Editing a minibinder against a DUF3108 protein

A glutamate sits among tyrosine and methionine side chains on the strands of our target, a DUF3108 domain-containing protein from Betaproteobacteria. An 85-residue minibinder lies against this mixed polar and oily surface. All structures and outcomes here are model predictions, so experiments might tell a different story.

Target: MKKSLFSTLALLSVSLAAIAAEPLAPGLPGHYYLQGVTEVGSELLLKKDGKFEWMLAYGNVDQQASGDWRVAGNEVTLQAASPGKEPTFRVFEEEEMRIQKPAAEGLWVAIVGFPQLGPMAGVEVKFEAKSGKTATAVSVRNGDAIVKMPASEQWVRAGLRLEGSKADYQWLPVPAERARERIAAFAVTDRQWLIKPAFQKLTLRVVDAGLQVSDTDNGLARGVYAKQPAQ

Starting binder: GVIFMVKVKKKASLEEIREILRKRGLDEDMIEKTLELVEIIKEKNLPKLKSPYKKGDDPEYMIKVRGFKGRLYIIVYDAEDEEEQ

Co-folded model of the target and the binder:
Amino acid sequence: MKKSLFSTLALLSVSLAAIAAEPLAPGLPGHYYLQGVTEVGSELLLKKDGKFEWMLAYGNVDQQASGDWRVAGNEVTLQAASPGKEPTFRVFEEEEMRIQKPAAEGLWVAIVGFPQLGPMAGVEVKFEAKSGKTATAVSVRNGDAIVKMPASEQWVRAGLRLEGSKADYQWLPVPAERARERIAAFAVTDRQWLIKPAFQKLTLRVVDAGLQVSDTDNGLARGVYAKQPAQ
Amino acid sequence: GVIFMVKVKKKASLEEIREILRKRGLDEDMIEKTLELVEIIKEKNLPKLKSPYKKGDDPEYMIKVRGFKGRLYIIVYDAEDEEEQ
């Protein structure tokens, strides 16, 4: 039993050869369907150009993500496309502004959202008066950001950014009629902010039956994304 | 919870979809409501559409039709799963 050195050397050689990811890359592109999770519909498309598309449907839950995929060894990583660090904002056109009653005296209201498509929460609005006085609020579920402001103050600008952002405010002038009525609306111009990706990153392991979500605390890990034959 | 889910080809005719739903055991009233949603999705090219449904004194349900990549997912679930609105 004094030949353990040869056994150790053979194990090291086998380990190095076994780590190569060669059998995984050429066969990965394709259309995969989640199996083994009842009542959950989910699809993953891995494209040859390195892009992926993903969806999940379960009762009232609808999720989707798209972006780039890569493989290292037997691990597939889906990296959802980021909308960027900051959305861009603009003032509503008058045609986009629904008829609104003026805000109550002592209040200024900024409505944040997508014209005809709905409100957006989580946008910090810094209200600036002609005097230089400012007040800040974050838009809530209905898109409203509301501050108290003395009736003597004249609203001139609004600065917008995501809540918690360290970015500079995007300053927009408040139209005179909107300022007189103490209510103005601001659009998010980047439509990618309408649809949040379901994940930033999702990792799957190549298994005999297909791709399995690596995070065992993720309910999807109970199933396998099985590849549908081409055509 | 989810009561029922089936996927069909978006290109399938309404009659083909009707037969699939019958084989899965949906009653005729629920089938007709579902086909109305499918028809609207196809005509207006919508990503999804849903409608409440009540059968007699039975609990209220939601019927949802959701598209993805040439497929329609037809889902029936308890209306209580919806947020109040």

Every edit is made in the binder and judged against the working design, the best one so far.

With K7Q and R66F, is the binder predicted to become less sticky toward the target? Result: yes, less sticky, so both are dropped. On the binder's first strand, K7 only grazes target Y33, while R66, on the third, rests against target M55 and forms a salt bridge with target D62. Phenylalanine cannot keep that bridge, but no reliable pose emerges and neither edit can be blamed alone.

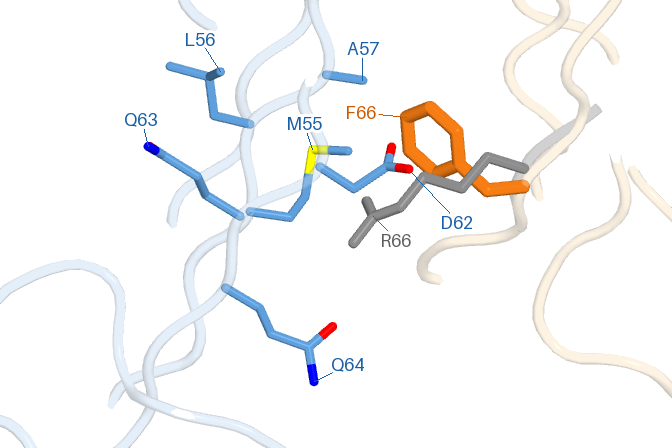
R66F on the earlier pose near target M55 and D62, with the old side chain gray, the new one orange and target residues blue. Here and below, any dashes link polar atoms that lie close in one sampled model; some don't hold up in repeat predictions, and the text doesn't count them.

Is the target expected to be bound less tightly after K64H? Result: yes, less tightly, and K64 stays. This third-strand lysine hydrogen-bonds to the backbone of target G59 and pairs with target D62. The new pose is uncertain, but histidine, shorter and mostly uncharged, probably cannot do both jobs.

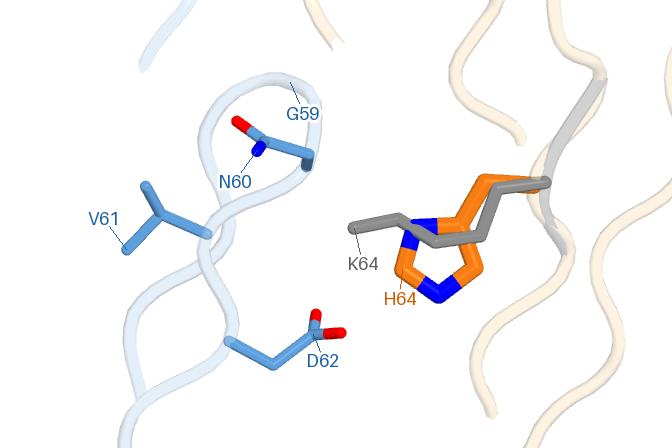
K64H on the earlier pose, beside target G59 and D62.

True or false: Y61L changes predicted binding very little. Result: false; it deteriorates, and the edit is discarded. Y61, on the binder's third strand, has no lasting contact with the target and the variant has no dependable pose, so contacts do not explain the loss.

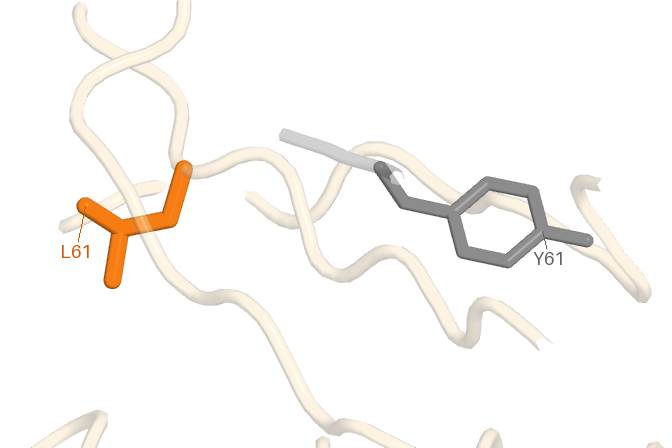
Y61L on the earlier pose, with no target residue near enough to draw.

Are R71Y and E83D together expected to enhance or reduce affinity? Result: reduce it greatly, so neither is kept. On the binder's fourth strand, R71 lies against target Y33, hydrogen-bonds to it and forms a salt bridge with target E43. Binder E83, in a loop, makes no steady contact. Disturbing the R71 network is a plausible cause, though the edits come together and the resulting pose is unclear.

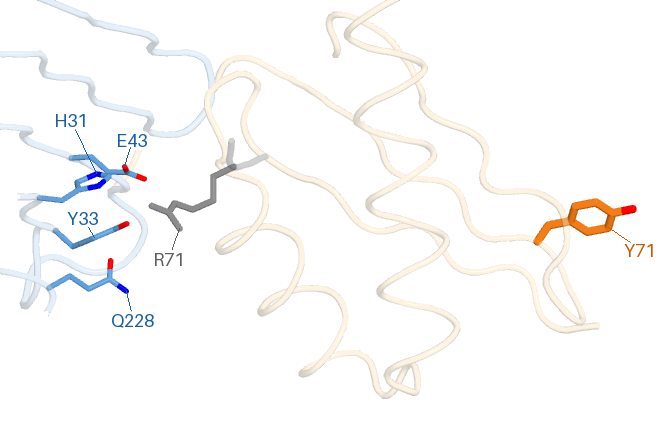
R71Y on the earlier pose, near target Y33 and E43.

Does I75F disrupt the modelled association with the target? Result: no, it promotes it, and F75 joins the working design. The fourth-strand isoleucine only brushes target A57 and G59, whereas phenylalanine settles against both and target Y58. The broad ring appears to cover surface left open by the small alanine and glycine. Binder M5 also trades its contact with target G41 for a backbone hydrogen bond to target E39.

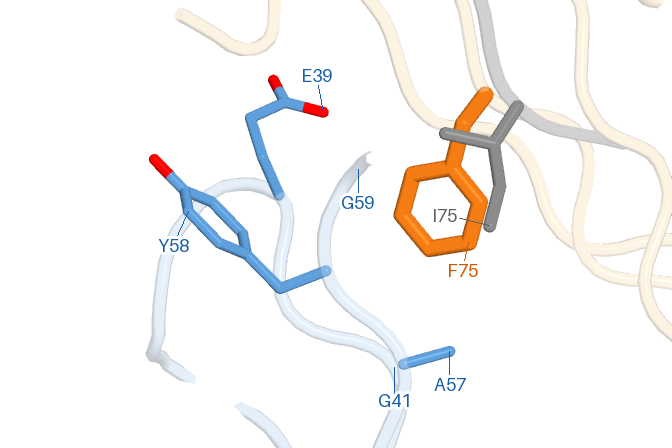
I75F beside target A57, Y58 and G59.

With K48R and S51Y, is the binder predicted to become less sticky? Result: no, much stickier, and both are carried forward. On the binder's second strand, R48 keeps the lysine's salt bridge to target D62, adds packing against target D62 and L194, and hydrogen-bonds to the backbone of target L117. Binder position 51, on the same strand, has no steady contact before or after. Binder L46 and P47 gain oily contacts with target L117, L194 and I195, while binder R71 loses its hydrogen bond to target Y33. The wider interface may explain the gain, but the credit belongs to the pair.

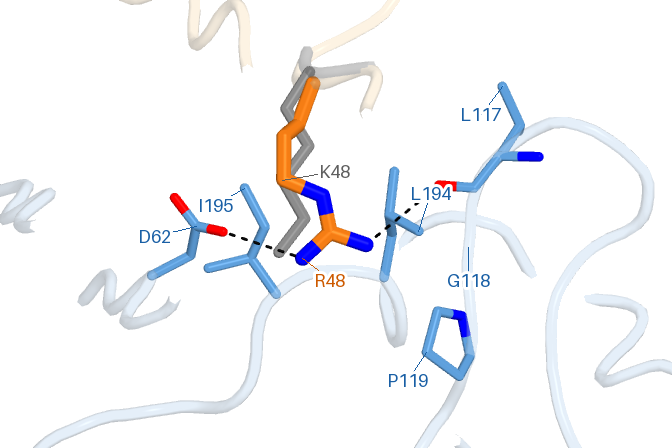
K48R with the old binder laid onto the new pose, near target D62, L117 and L194.

Is the target expected to be bound less tightly after K50E and P52K? Result: yes, far less tightly, so the working design stands. On the binder's second strand, K50 skims target N60 and D62, but E50, P52 and K52 make no steady contact. Binder P47 loses target L194 and I195, and binder L49 loses target L117. A negative charge near target D62, or the loss of proline's rigidity, may shift this stretch.

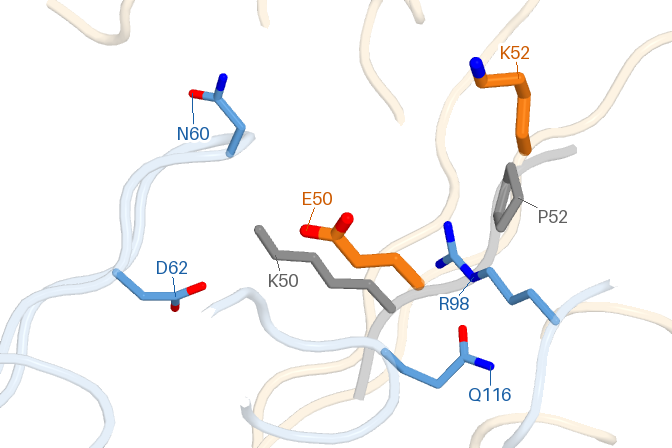
K50E and P52K, with target N60, D62 and Q116.

True or false: R66N changes predicted binding very little. Result: false; it deteriorates sharply, and this design is set aside. Binder R66 now touches target M55, A57 and I195, bridges to target D62 and hydrogen-bonds to the backbones of target L56 and Q63. No trustworthy pose is found, but short, neutral asparagine presumably cannot replace so much in this setting.

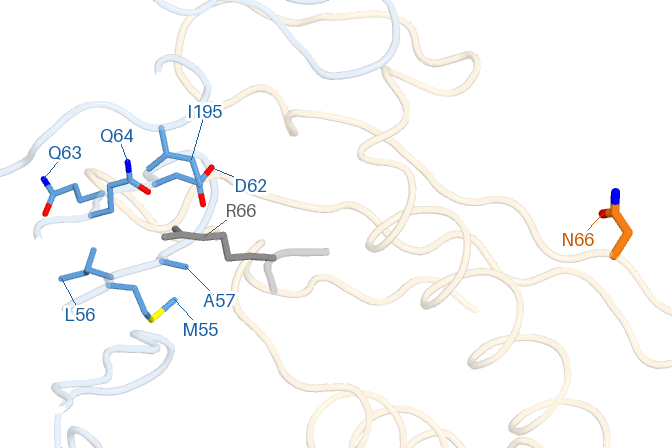
R66N on the earlier pose, among target M55, A57, D62 and I195.

Is R71N expected to enhance or reduce affinity? Result: neither, and R71 stays. The binder's arginine packs against target Y33, while asparagine hydrogen-bonds to target Y33 and E43. Binder K7 gains contact with target Y33, and binder E82 loses a backbone hydrogen bond to target N142. These exchanges seem to balance, suggesting that a positive charge is dispensable here.

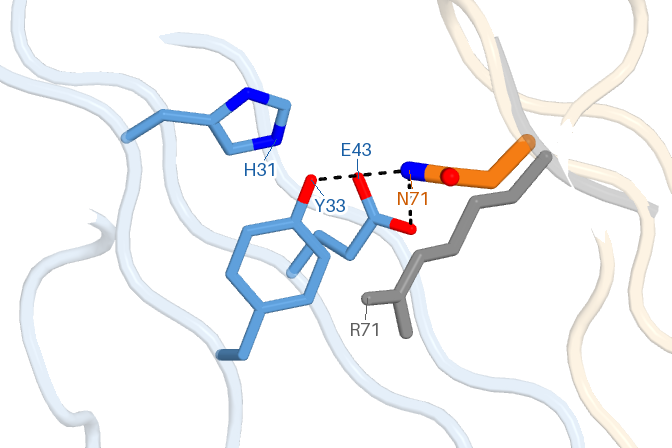
R71N beside target Y33 and E43.

Do R66N and K69L together disrupt the modelled association? Result: no, they promote it, and both enter the working design. Binder N66 keeps only contact with target A57 and a hydrogen bond to target D62. In the binder's nearby loop, L69 gives up the lysine's salt bridge to target E53 but still touches target H31. It adds packing against target L45 and M55 and a backbone hydrogen bond to target E43. Binder F68 gains target L56 and A57, and binder M5 gains target V40, while binder L46 and P47 lose their contacts with target L117, L194 and I195. Since R66N alone fares badly, K69L makes the difference, probably by seating the loop on an oily patch. K69L by itself is untested.

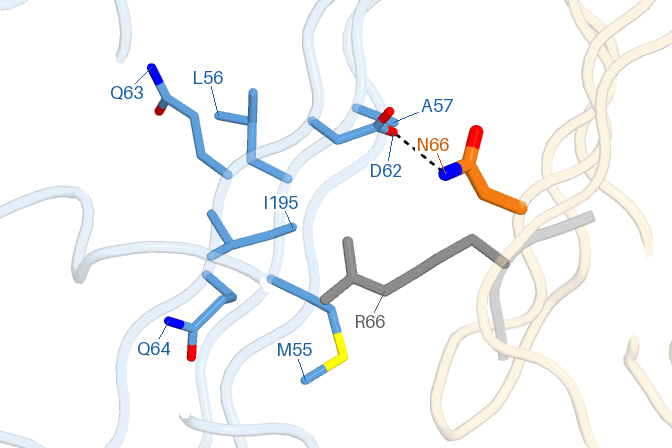
R66N near target M55, A57 and D62.

With F68M, is the binder predicted to become less sticky? Result: yes, far less, and F68 stays. This binder loop residue spreads across target E43, M55, L56 and A57. The variant cannot be placed with confidence, but flexible methionine likely makes a poor substitute for a flat, rigid ring.

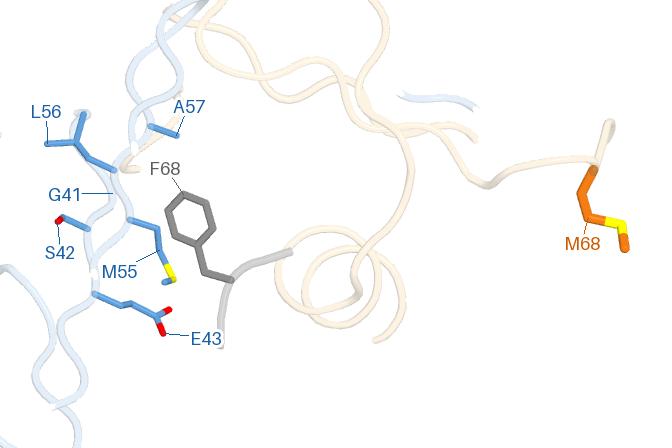
F68M on the earlier pose, over target E43, M55, L56 and A57.

Is the target expected to be bound less tightly after N66Y and Y73K? Result: yes, much less tightly, so both are dropped. Binder N66 meets target A57 and D62, while Y73, on the fourth strand, rests on target G41 and E43 and hydrogen-bonds to the latter. With no reliable pose, crowding at binder position 66 and the lost ring at 73 are both possible causes.

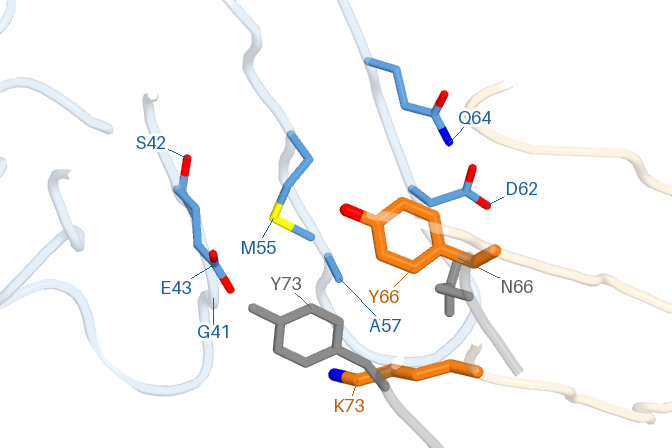
N66Y and Y73K on the earlier pose, near target G41, E43, A57 and D62.

True or false: G70M with E82T changes predicted binding very little. Result: false; it deteriorates greatly, and neither is kept. Both are binder loop positions: G70 makes a backbone hydrogen bond to target E43, and E82 barely reaches target N60. The loop may need glycine's small size and flexibility, but the pose is unresolved and the edits are not separated.

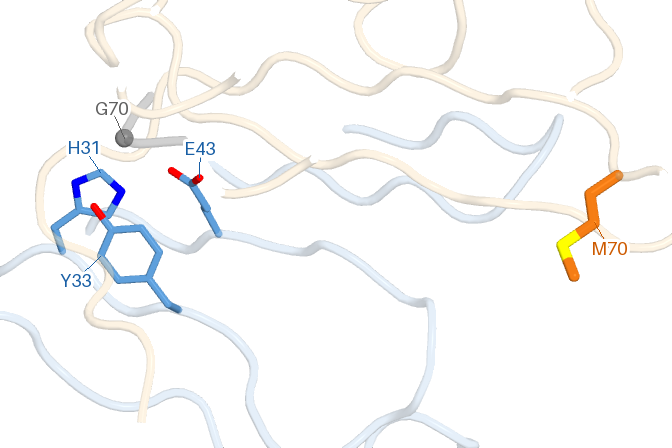
G70M on the earlier pose, near target H31, Y33 and E43.

Is R48S expected to enhance or reduce affinity? Result: neither, and R48 stays. By now the binder's arginine offers only its salt bridge to target D62, and serine substitutes a hydrogen bond to the same residue. A small polar partner seems sufficient in this design.

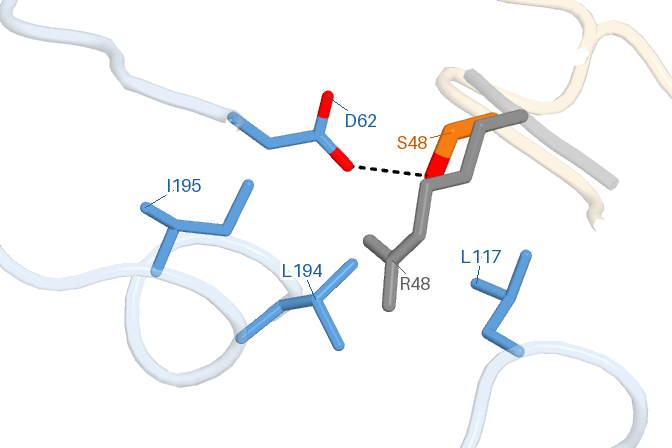
R48S near target D62 and L117.

Does R71E disrupt the modelled association? Result: yes, severely, so it is discarded. Binder R71 leans on target Y33, and its backbone hydrogen-bonds to target E43. The new pose is uncertain, but repulsion between the two glutamates would fit, given that neutral asparagine is tolerated earlier.

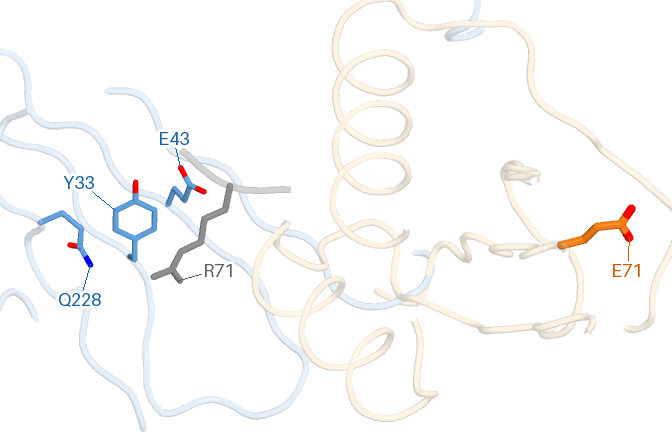
R71E on the earlier pose, beside target Y33 and E43.

With R71V and D81H, is the binder predicted to become less sticky? Result: yes, far less, and the working design stands. Besides the R71 contacts, this puts at risk binder D81, a loop residue that touches target N60 and hydrogen-bonds to it through the backbone. Valine has neither arginine's reach nor asparagine's polar group, which may matter, but no dependable pose emerges and D81H could also contribute.

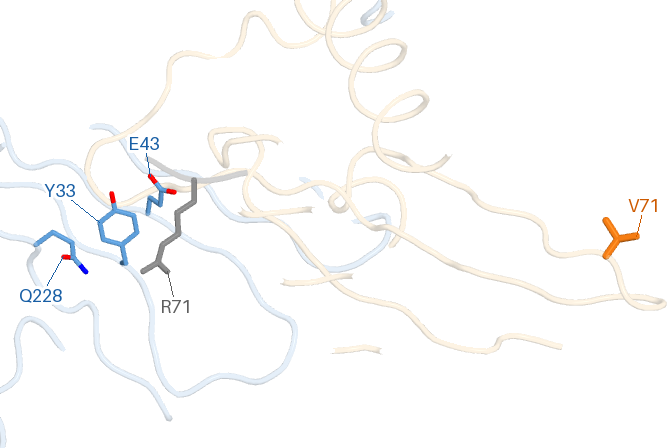
R71V on the earlier pose, beside target Y33 and E43.

The best design overall carries K48R, S51Y, R66N, K69L and I75F. It is predicted to bind far better than the start, with a confidently modelled interface.

Final binder: GVIFMVKVKKKASLEEIREILRKRGLDEDMIEKTLELVEIIKEKNLPRLKYPYKKGDDPEYMIKVNGFLGRLYIFVYDAEDEEEQ

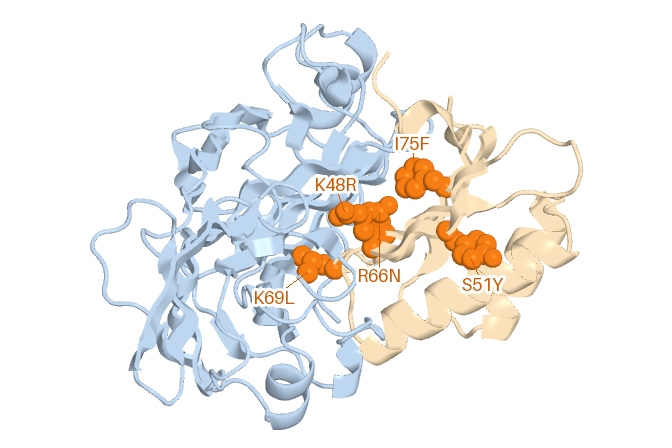
The final complex, with the target pale blue, the binder pale orange and the changed side chains as orange spheres.

For this target, the predictions favor phenylalanine at binder positions 68 and 75, covering the strand from target M55 to G59, and leucine at 69 against target H31, L45 and M55. Around target E43, they favor keeping binder G70 and Y73, though each is changed only alongside another edit, with arginine or asparagine at 71. Target D62 suits positive or hydrogen-bonding partners: lysine at binder position 64, arginine or serine at 48, and at 66 either arginine or, when L69 is present, asparagine.

The predictions argue against glutamate at binder position 71, histidine at 64, methionine at 68 and leucine at 61. Less certainly, because the evidence comes from paired edits, they disfavor aromatic rings at 66, tyrosine or valine at 71, and combining K50E with P52K.